Engineer: The target is a MIP18 family-like domain-containing protein from Pseudomonadota, and the binder is a nanobody, numbered sequentially along its chain.

Target sequence: MIRAEAMSEPENATVCDSIRDALRMIIDPELGRNIVDLGLIYDVSVEDGGIAHVTMTTTTKGCPASEYLKEAVRNCVWYVPGVEYAEVRLTYEPAWTPDMMAG

Starting nanobody: QVQLQESGGGLVQAGGSLRLSCAVSGSSFIFLLVDWYRQAPGKQRELVASLKIVGGADYADSVKGRFTITRDNAKNTVYLQMNSLKPEDTAVYYCHAVALLAGSYGKPYDYWGQGTQVTVSS

Predicted structure:
């Protein structure tokens, strides 16, 4: 395996891709599609030390499923290789719209 | 109350193959981590294969290159393909998973199957 020592691909970007892949396993109970394709994941970042930050929303503010989805995201991200700790923030700014769905 | 159900064990000649299945009924399972363990008579239970939610699989040295763990999330089923079986592979094989289910507020639970016997004769 050949590595460019000064030009290594950032491991955090690779972990972010893995997080999005894992989150595709979580299905929104209202719409029946995965939360990444629905556009419910607004941002994913990873700090040095494997601290993952996920900003997410739900299709309906204040519904009982929002706590389930937030906790499912946290636990799902925590099991991704390269993640040592997961912080999940639920926001409705901006409010989700159907235009946020991936094609 | 929900348990994993193993199947596919049995008696096989050395050099043969078996595919174990581990299934759960229900529609809202996310497997965060899936393992196969085995326990031979008089021995401690040992990890055989482990599959992460994303990324690769890990195997015990004794089975590398012969066993393959996979999963089918649509069927809530995990498989262990066992090729080139040897008498020392004789054991009860247990499926273990850490998983999320609907209604658990997103909290993971550990699930174990009851085991399936694999016997490899010389």
């Amino acid at each position: 395996m050949i590595r460019a020592e000064a030009m290594s691909e950032p491991e955090n970007a690779t972990v972010c891709d893995s997080i999005r892949d894992a989150l595709r396993m979580i299905i929104d109970p209202e719409l029946g599609r995965n939360i990444v394709d629905l556009g419910l994941i607004y941002d994913v970042s990873v700090e040095d030390g494997g601290i993952a930050h996920v900003t997410m929303t739900t299709t309906t503010k204040g519904c009982p499923a929002s706590e389930y989805l937030k906790e499912a995201v946290r636990n799902c991200v925590w099991y991704v290789p390269g993640v040592e700790y997961a912080e999940v923030r639920l926001t409705y700014e901006p409010a989700w719209t159907p235009d946020m769905m991936a094609g | 109350q929900v348990q994993l159900q193993e199947s596919g064990g049995g008696l096989v000649q050395a050099g043969g193959s078996l595919r174990l299945s581990c299934a759960v009924s229900g529609s809202s399972f996310i497997f965060l981590l899936v393992d196969w363990y085995r326990q031979a008579p008089g021995k401690q239970r040992e990890l055989v294969a482990s599959l992460k939610i994303v990324g690769g699989a890990d195997y015990a040295d004794s089975v590398k290159g012969r066993f393959t763990i996979t999963r089918d999330n649509a069927k809530n089923t995990v498989y262990l393909q066992m090729n080139s079986l040897k008498p020392e592979d004789t054991a009860v094989y247990y499926c273990h998973a850490v998983a999320l289910l609907a209604g658990s507020y997103g909290k993971p639970y550990d699930y174990w199957g009851q085991g399936t016997q694999v016997t490899v004769s010389s």

Where does it sit?

Analyst: On a largely helical, hydrophobic patch that includes target A22, M25, A72, C76 and Y79, bordered by loop residues I26, V80 and P81. Every structure and binding outcome here is predicted from models, not measured.

Engineer: In the first round, does the I30D, I53M variant hold on as well as the start?

Analyst: No, its predicted hold is far weaker. Binder I30 in CDR1 touches target M25 and I26, while I53 in CDR2 meets A22, M25, Y79 and V80. The variant has no reliable placement. A charge against hydrophobic residues may be costly, but methionine could also fit poorly.

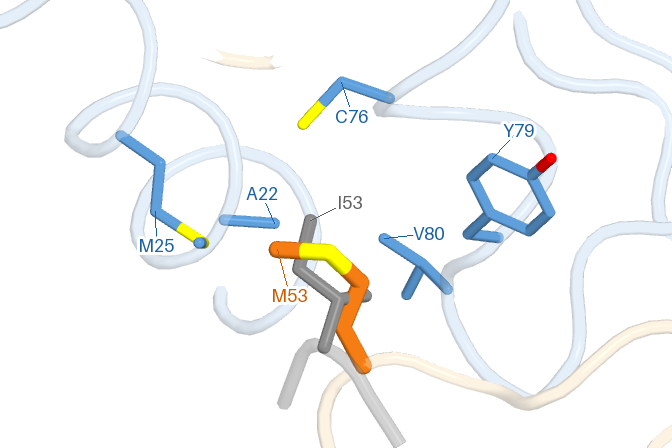
I53M beside target A22, M25 and Y79, with the old side chain gray, the new one orange and target residues blue. Each close-up shows one of several predicted models, with close polar atoms joined by dashes; a bond that most other predictions lack is treated as absent in the text.

Engineer: Quick check on L32R with L100F: gain, loss or wash?

Analyst: A large predicted loss. Binder L32 in CDR1 lies against target N75, C76 and Y79, and L100 in CDR3 against A72. The model cannot dock the variant confidently, perhaps because the new charge or bulk disrupts a close fit.

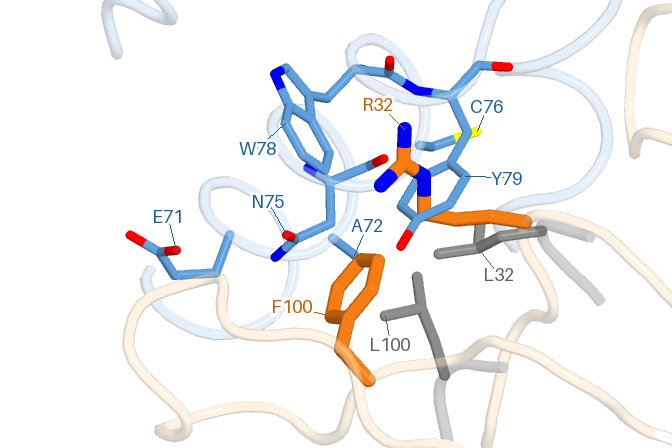
L32R and L100F overlaid on the earlier pose, near target A72, N75 and Y79.

Engineer: Does I53Q with V54S sacrifice binding strength?

Analyst: Yes, a great deal is predicted to go. Binder V54 covers target D21, A22 and V80, next to I53's patch. With both positions polar, no dependable pose emerges, suggesting this CDR2 tip needs hydrophobic surface.

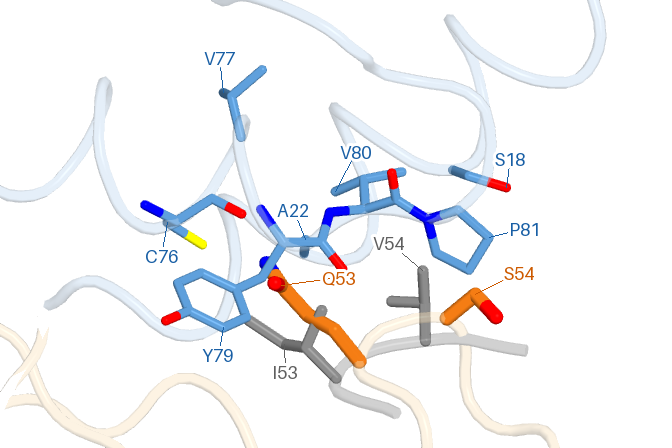
I53Q and V54S overlaid on the earlier pose, near target A22, Y79 and V80.

Engineer: Evaluate K52R with L100I: better, worse or equivalent?

Analyst: Far better in prediction, so it becomes the incumbent, the design to beat. Binder R52 keeps lysine's contact with target P81, and I100 keeps leucine's with A72. Binder framework residues R71 and N73 now reach target M25. Isoleucine's branching may seat CDR3 better, though this round cannot separate the changes.

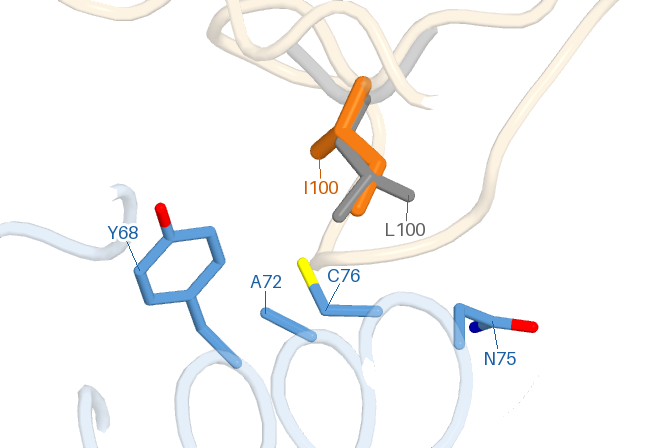
L100I near target Y68, A72 and C76.

Engineer: Is it true that L32V with G106F leaves binding unaffected?

Analyst: No, predicted binding drops sharply. In the incumbent, binder L32 touches target C76 and Y79, and the backbone of G106 in CDR3 hydrogen-bonds to N75. The variant's position is uncertain. Valine may fall short, or phenylalanine may disturb a backbone shape that glycine permits.

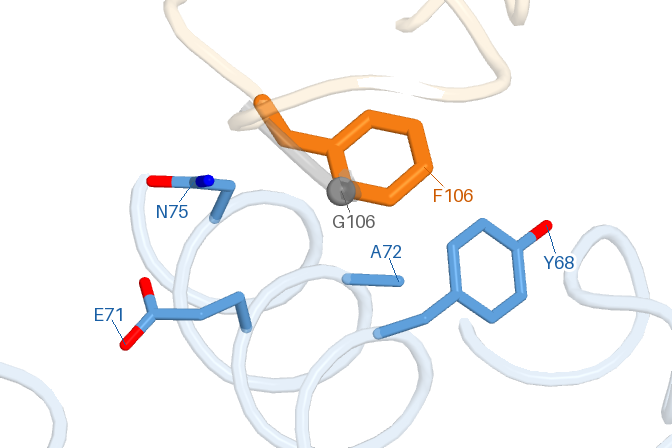
G106F near target E71, A72 and N75.

Engineer: Does V34T with G56S impair binding?

Analyst: No, predicted binding improves, making this the incumbent. Neither position, in CDR1 and CDR2 respectively, touches the target steadily before or after. Binder L32 regains target N75, while binder R71 loses M25. The added hydroxyls may act indirectly through loop shape.

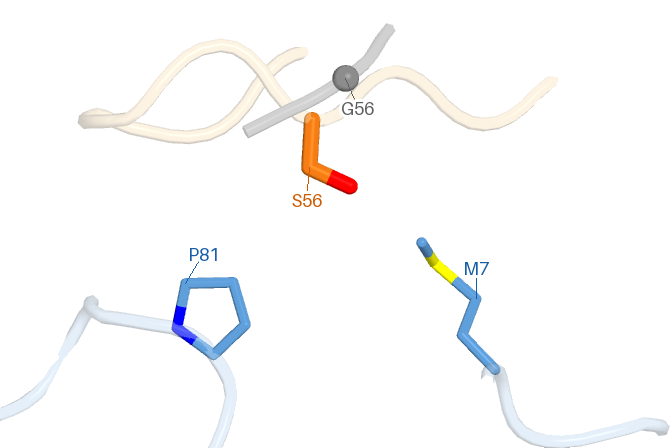
G56S near target M7 and P81.

Engineer: Does the F31I, A99I variant hold on as well?

Analyst: Yes, about as well in the model, so the incumbent stays. These CDR1 and CDR3 positions have no lasting target contact in either form. Binder I53 loses a contact with target C76, apparently at little cost.

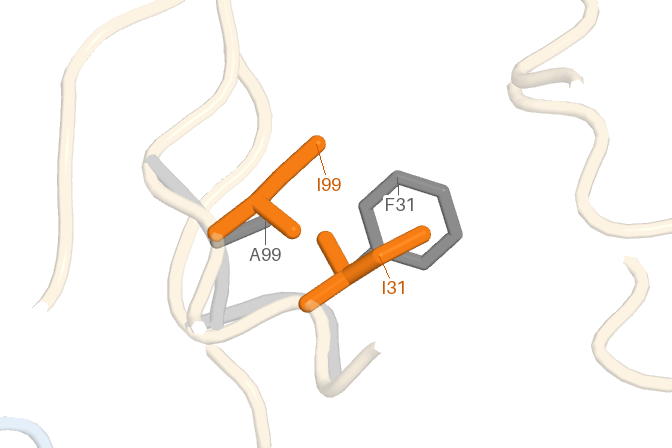
F31I and A99I, with no target residue close enough to draw.

Engineer: A57P with L101T: gain, loss or wash?

Analyst: A predicted wash, and neither is kept. Old and new residues alike lack steady target contacts, which may explain why CDR2 tolerates a rigid proline and CDR3 a polar threonine here.

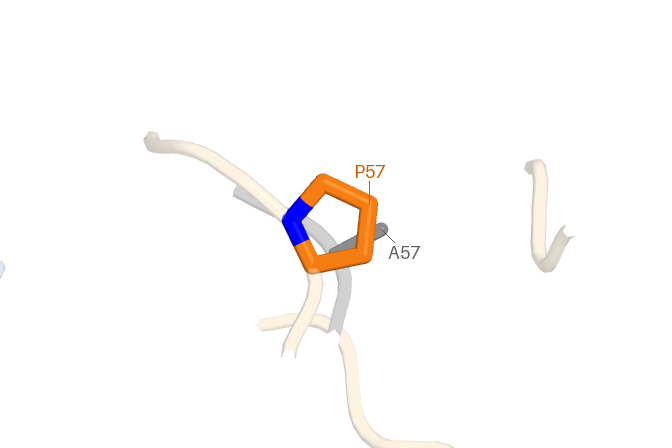
A57P, with no target residue near enough to show.

Engineer: Does D35S with S50N sacrifice strength?

Analyst: No, predicted strength is roughly preserved, and the incumbent stands. The pair removes a CDR1 charge and enlarges a polar CDR2 side chain, but neither position engages the target consistently, before or after.

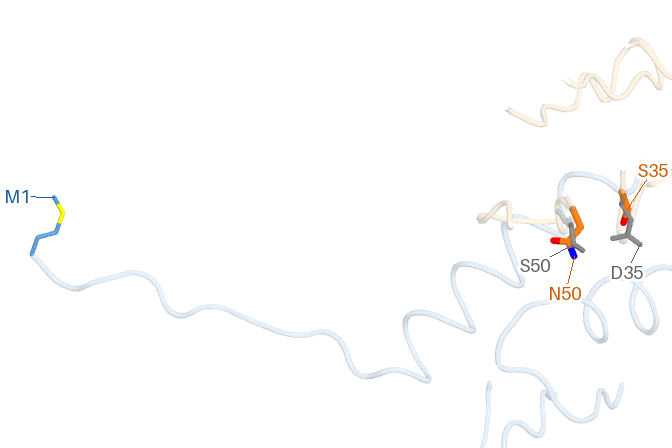
S50N and D35S, with target M1.

Engineer: Is L32R with L33F better, worse or equivalent?

Analyst: Far worse, by prediction. Binder L32 and L33 both rest against target Y79, with L32 also reaching N75 and C76. No convincing complex forms in the model. Larger side chains may crowd that tyrosine.

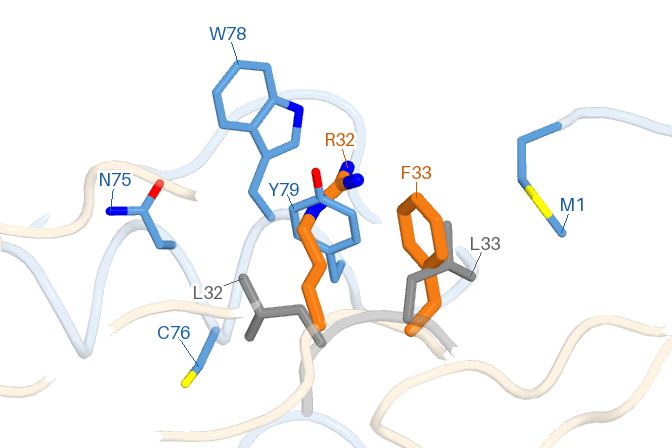
L32R and L33F overlaid on the earlier pose, near target N75, C76 and Y79.

Engineer: Would L32V with Y59W leave binding unaffected?

Analyst: No, it is expected to fall steeply, and the pose becomes unreliable. Binder Y59 in CDR2 has no steady target contact to lose, whereas L32 spans target N75, C76 and Y79. That points toward the shortened leucine, without clearing tryptophan.

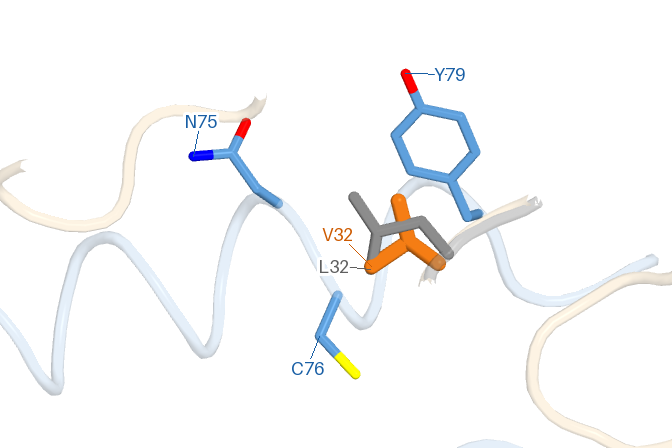
L32V beside target N75, C76 and Y79.

Engineer: Does V54T with Y59F impair binding?

Analyst: Yes, predicted binding is worse. The incumbent's V54 touches target S18, D21, A22 and V80, but threonine retains only V80. Binder I53 gains V80, L32 loses N75, and position 59 still makes no steady contact. Swapping a methyl for a hydroxyl plausibly loosens the hydrophobic fit.

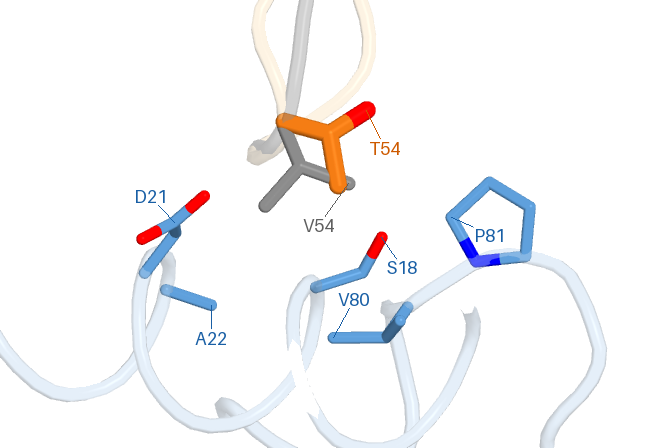
V54T near target S18, D21, A22 and V80.

Engineer: Does the L32W, I100F variant hold on as well?

Analyst: No, far less well in the model, which finds no trustworthy placement. Binder L32 and I100 lie along the target helix bearing A72, N75, C76 and Y79. Aromatic rings may be too bulky there.

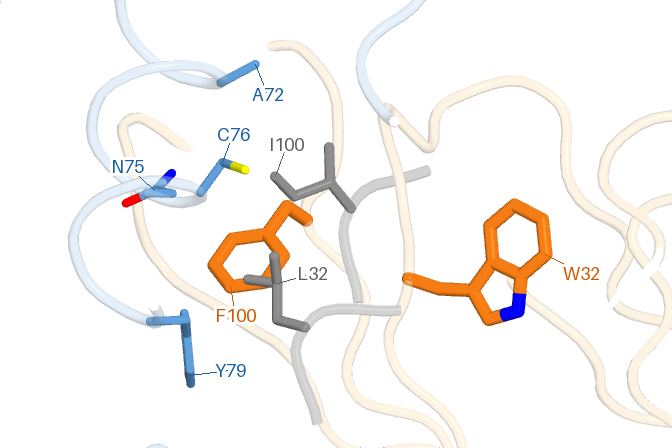
I100F and L32W beside target A72, N75, C76 and Y79.

Engineer: L33F with P108F: gain, loss or wash?

Analyst: A heavy predicted loss, with no settled pose. Binder L33 normally meets target Y79, and P108 in CDR3 meets N75. The rings could crowd these contacts, and losing proline could loosen the loop.

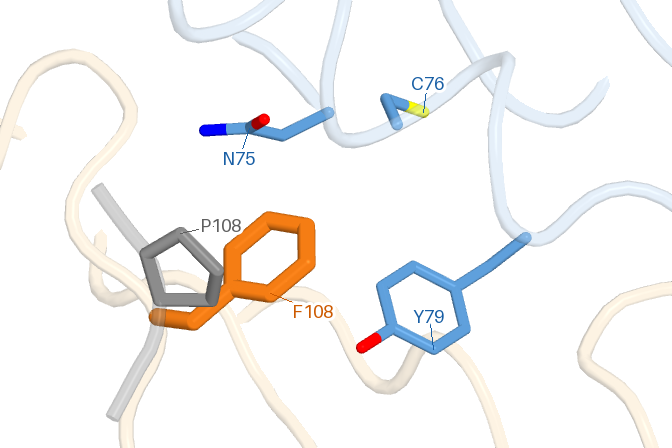
P108F near target N75, C76 and Y79.

Engineer: Does D35A with I100L sacrifice strength?

Analyst: Yes, the predicted sacrifice is large. Binder position 100 still touches target A72, and position 35 still lacks a steady partner, so the contacts do not explain it.

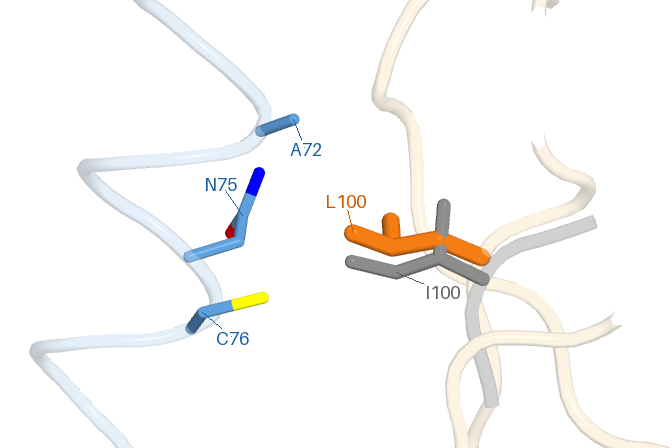
I100L beside target A72, N75 and C76.

Engineer: Evaluate L32M with I53F: better, worse or equivalent?

Analyst: Predicted to be far worse, with its docking unresolved. Binder L32 and I53 share target C76 and Y79, and I53 also touches A22 and M25. Both replacements are hydrophobic, so shape probably matters too.

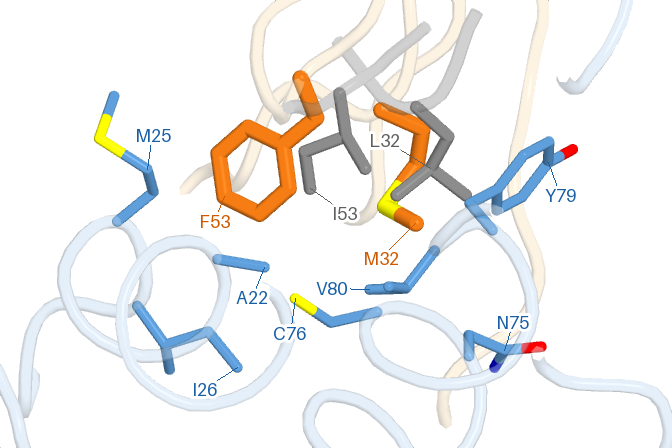
I53F and L32M near target M25, C76 and Y79.

Engineer: Is it true that S56G with I100L leaves binding unaffected?

Analyst: No, predicted binding falls a long way. Binder position 56 has no steady contact either way, and leucine still reaches target A72. Both I100L variants fare badly, suggesting isoleucine's shape matters, although each carries another change.

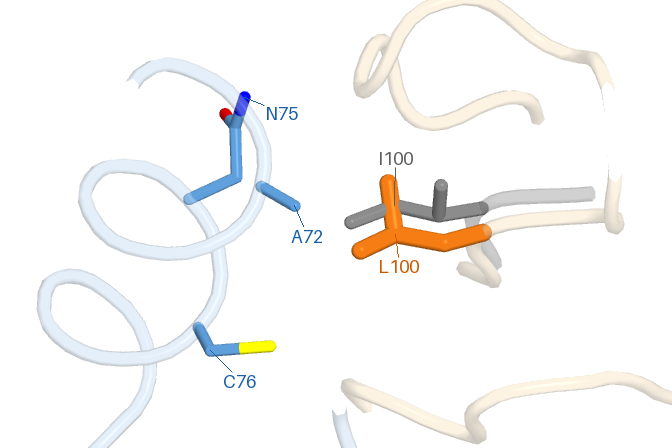
I100L with target A72, N75 and C76.

Engineer: Which design is best overall?

Analyst: The round six incumbent, carrying V34T, K52R, G56S and L100I. It is predicted to bind far better than the start, with moderate confidence in its interface.

Final sequence: QVQLQESGGGLVQAGGSLRLSCAVSGSSFIFLLTDWYRQAPGKQRELVASLRIVGSADYADSVKGRFTITRDNAKNTVYLQMNSLKPEDTAVYYCHAVAILAGSYGKPYDYWGQGTQVTVSS

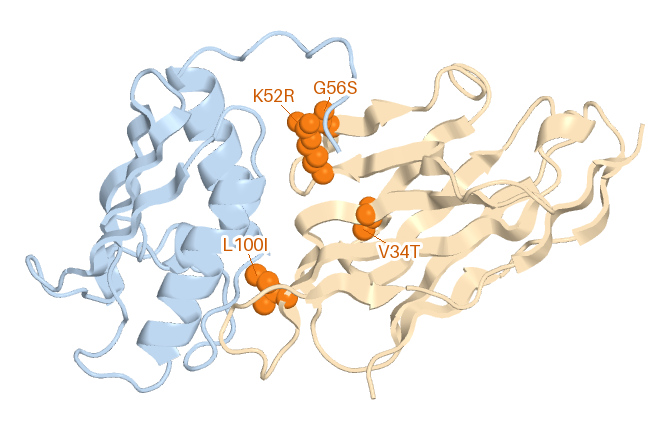
The final complex, with the target pale blue, the binder pale orange and side chains that differ from the start as orange spheres.

Engineer: So what does this target want from a binder?

Analyst: The predictions favor branched, nonaromatic hydrophobic side chains. Binder I30 covers target M25 and I26, while L32, L33 and V98 gather around Y79. Binder I53 and V54 cover the patch around target A22, and I100 meets A72. At the edges, binder R52 meets target P81, N73 meets M25, and G106 and P108 engage N75.

They also favor keeping binder T34 and S56, and tolerate the tested pairs at 31 and 99, 57 and 101, and 35 and 50. They argue against charge at 30 or 32, polarity at 53 or 54, aromatic bulk at the contacts, and even conservative swaps at 32 or 100. Since every change comes paired, these single-position preferences remain inferences.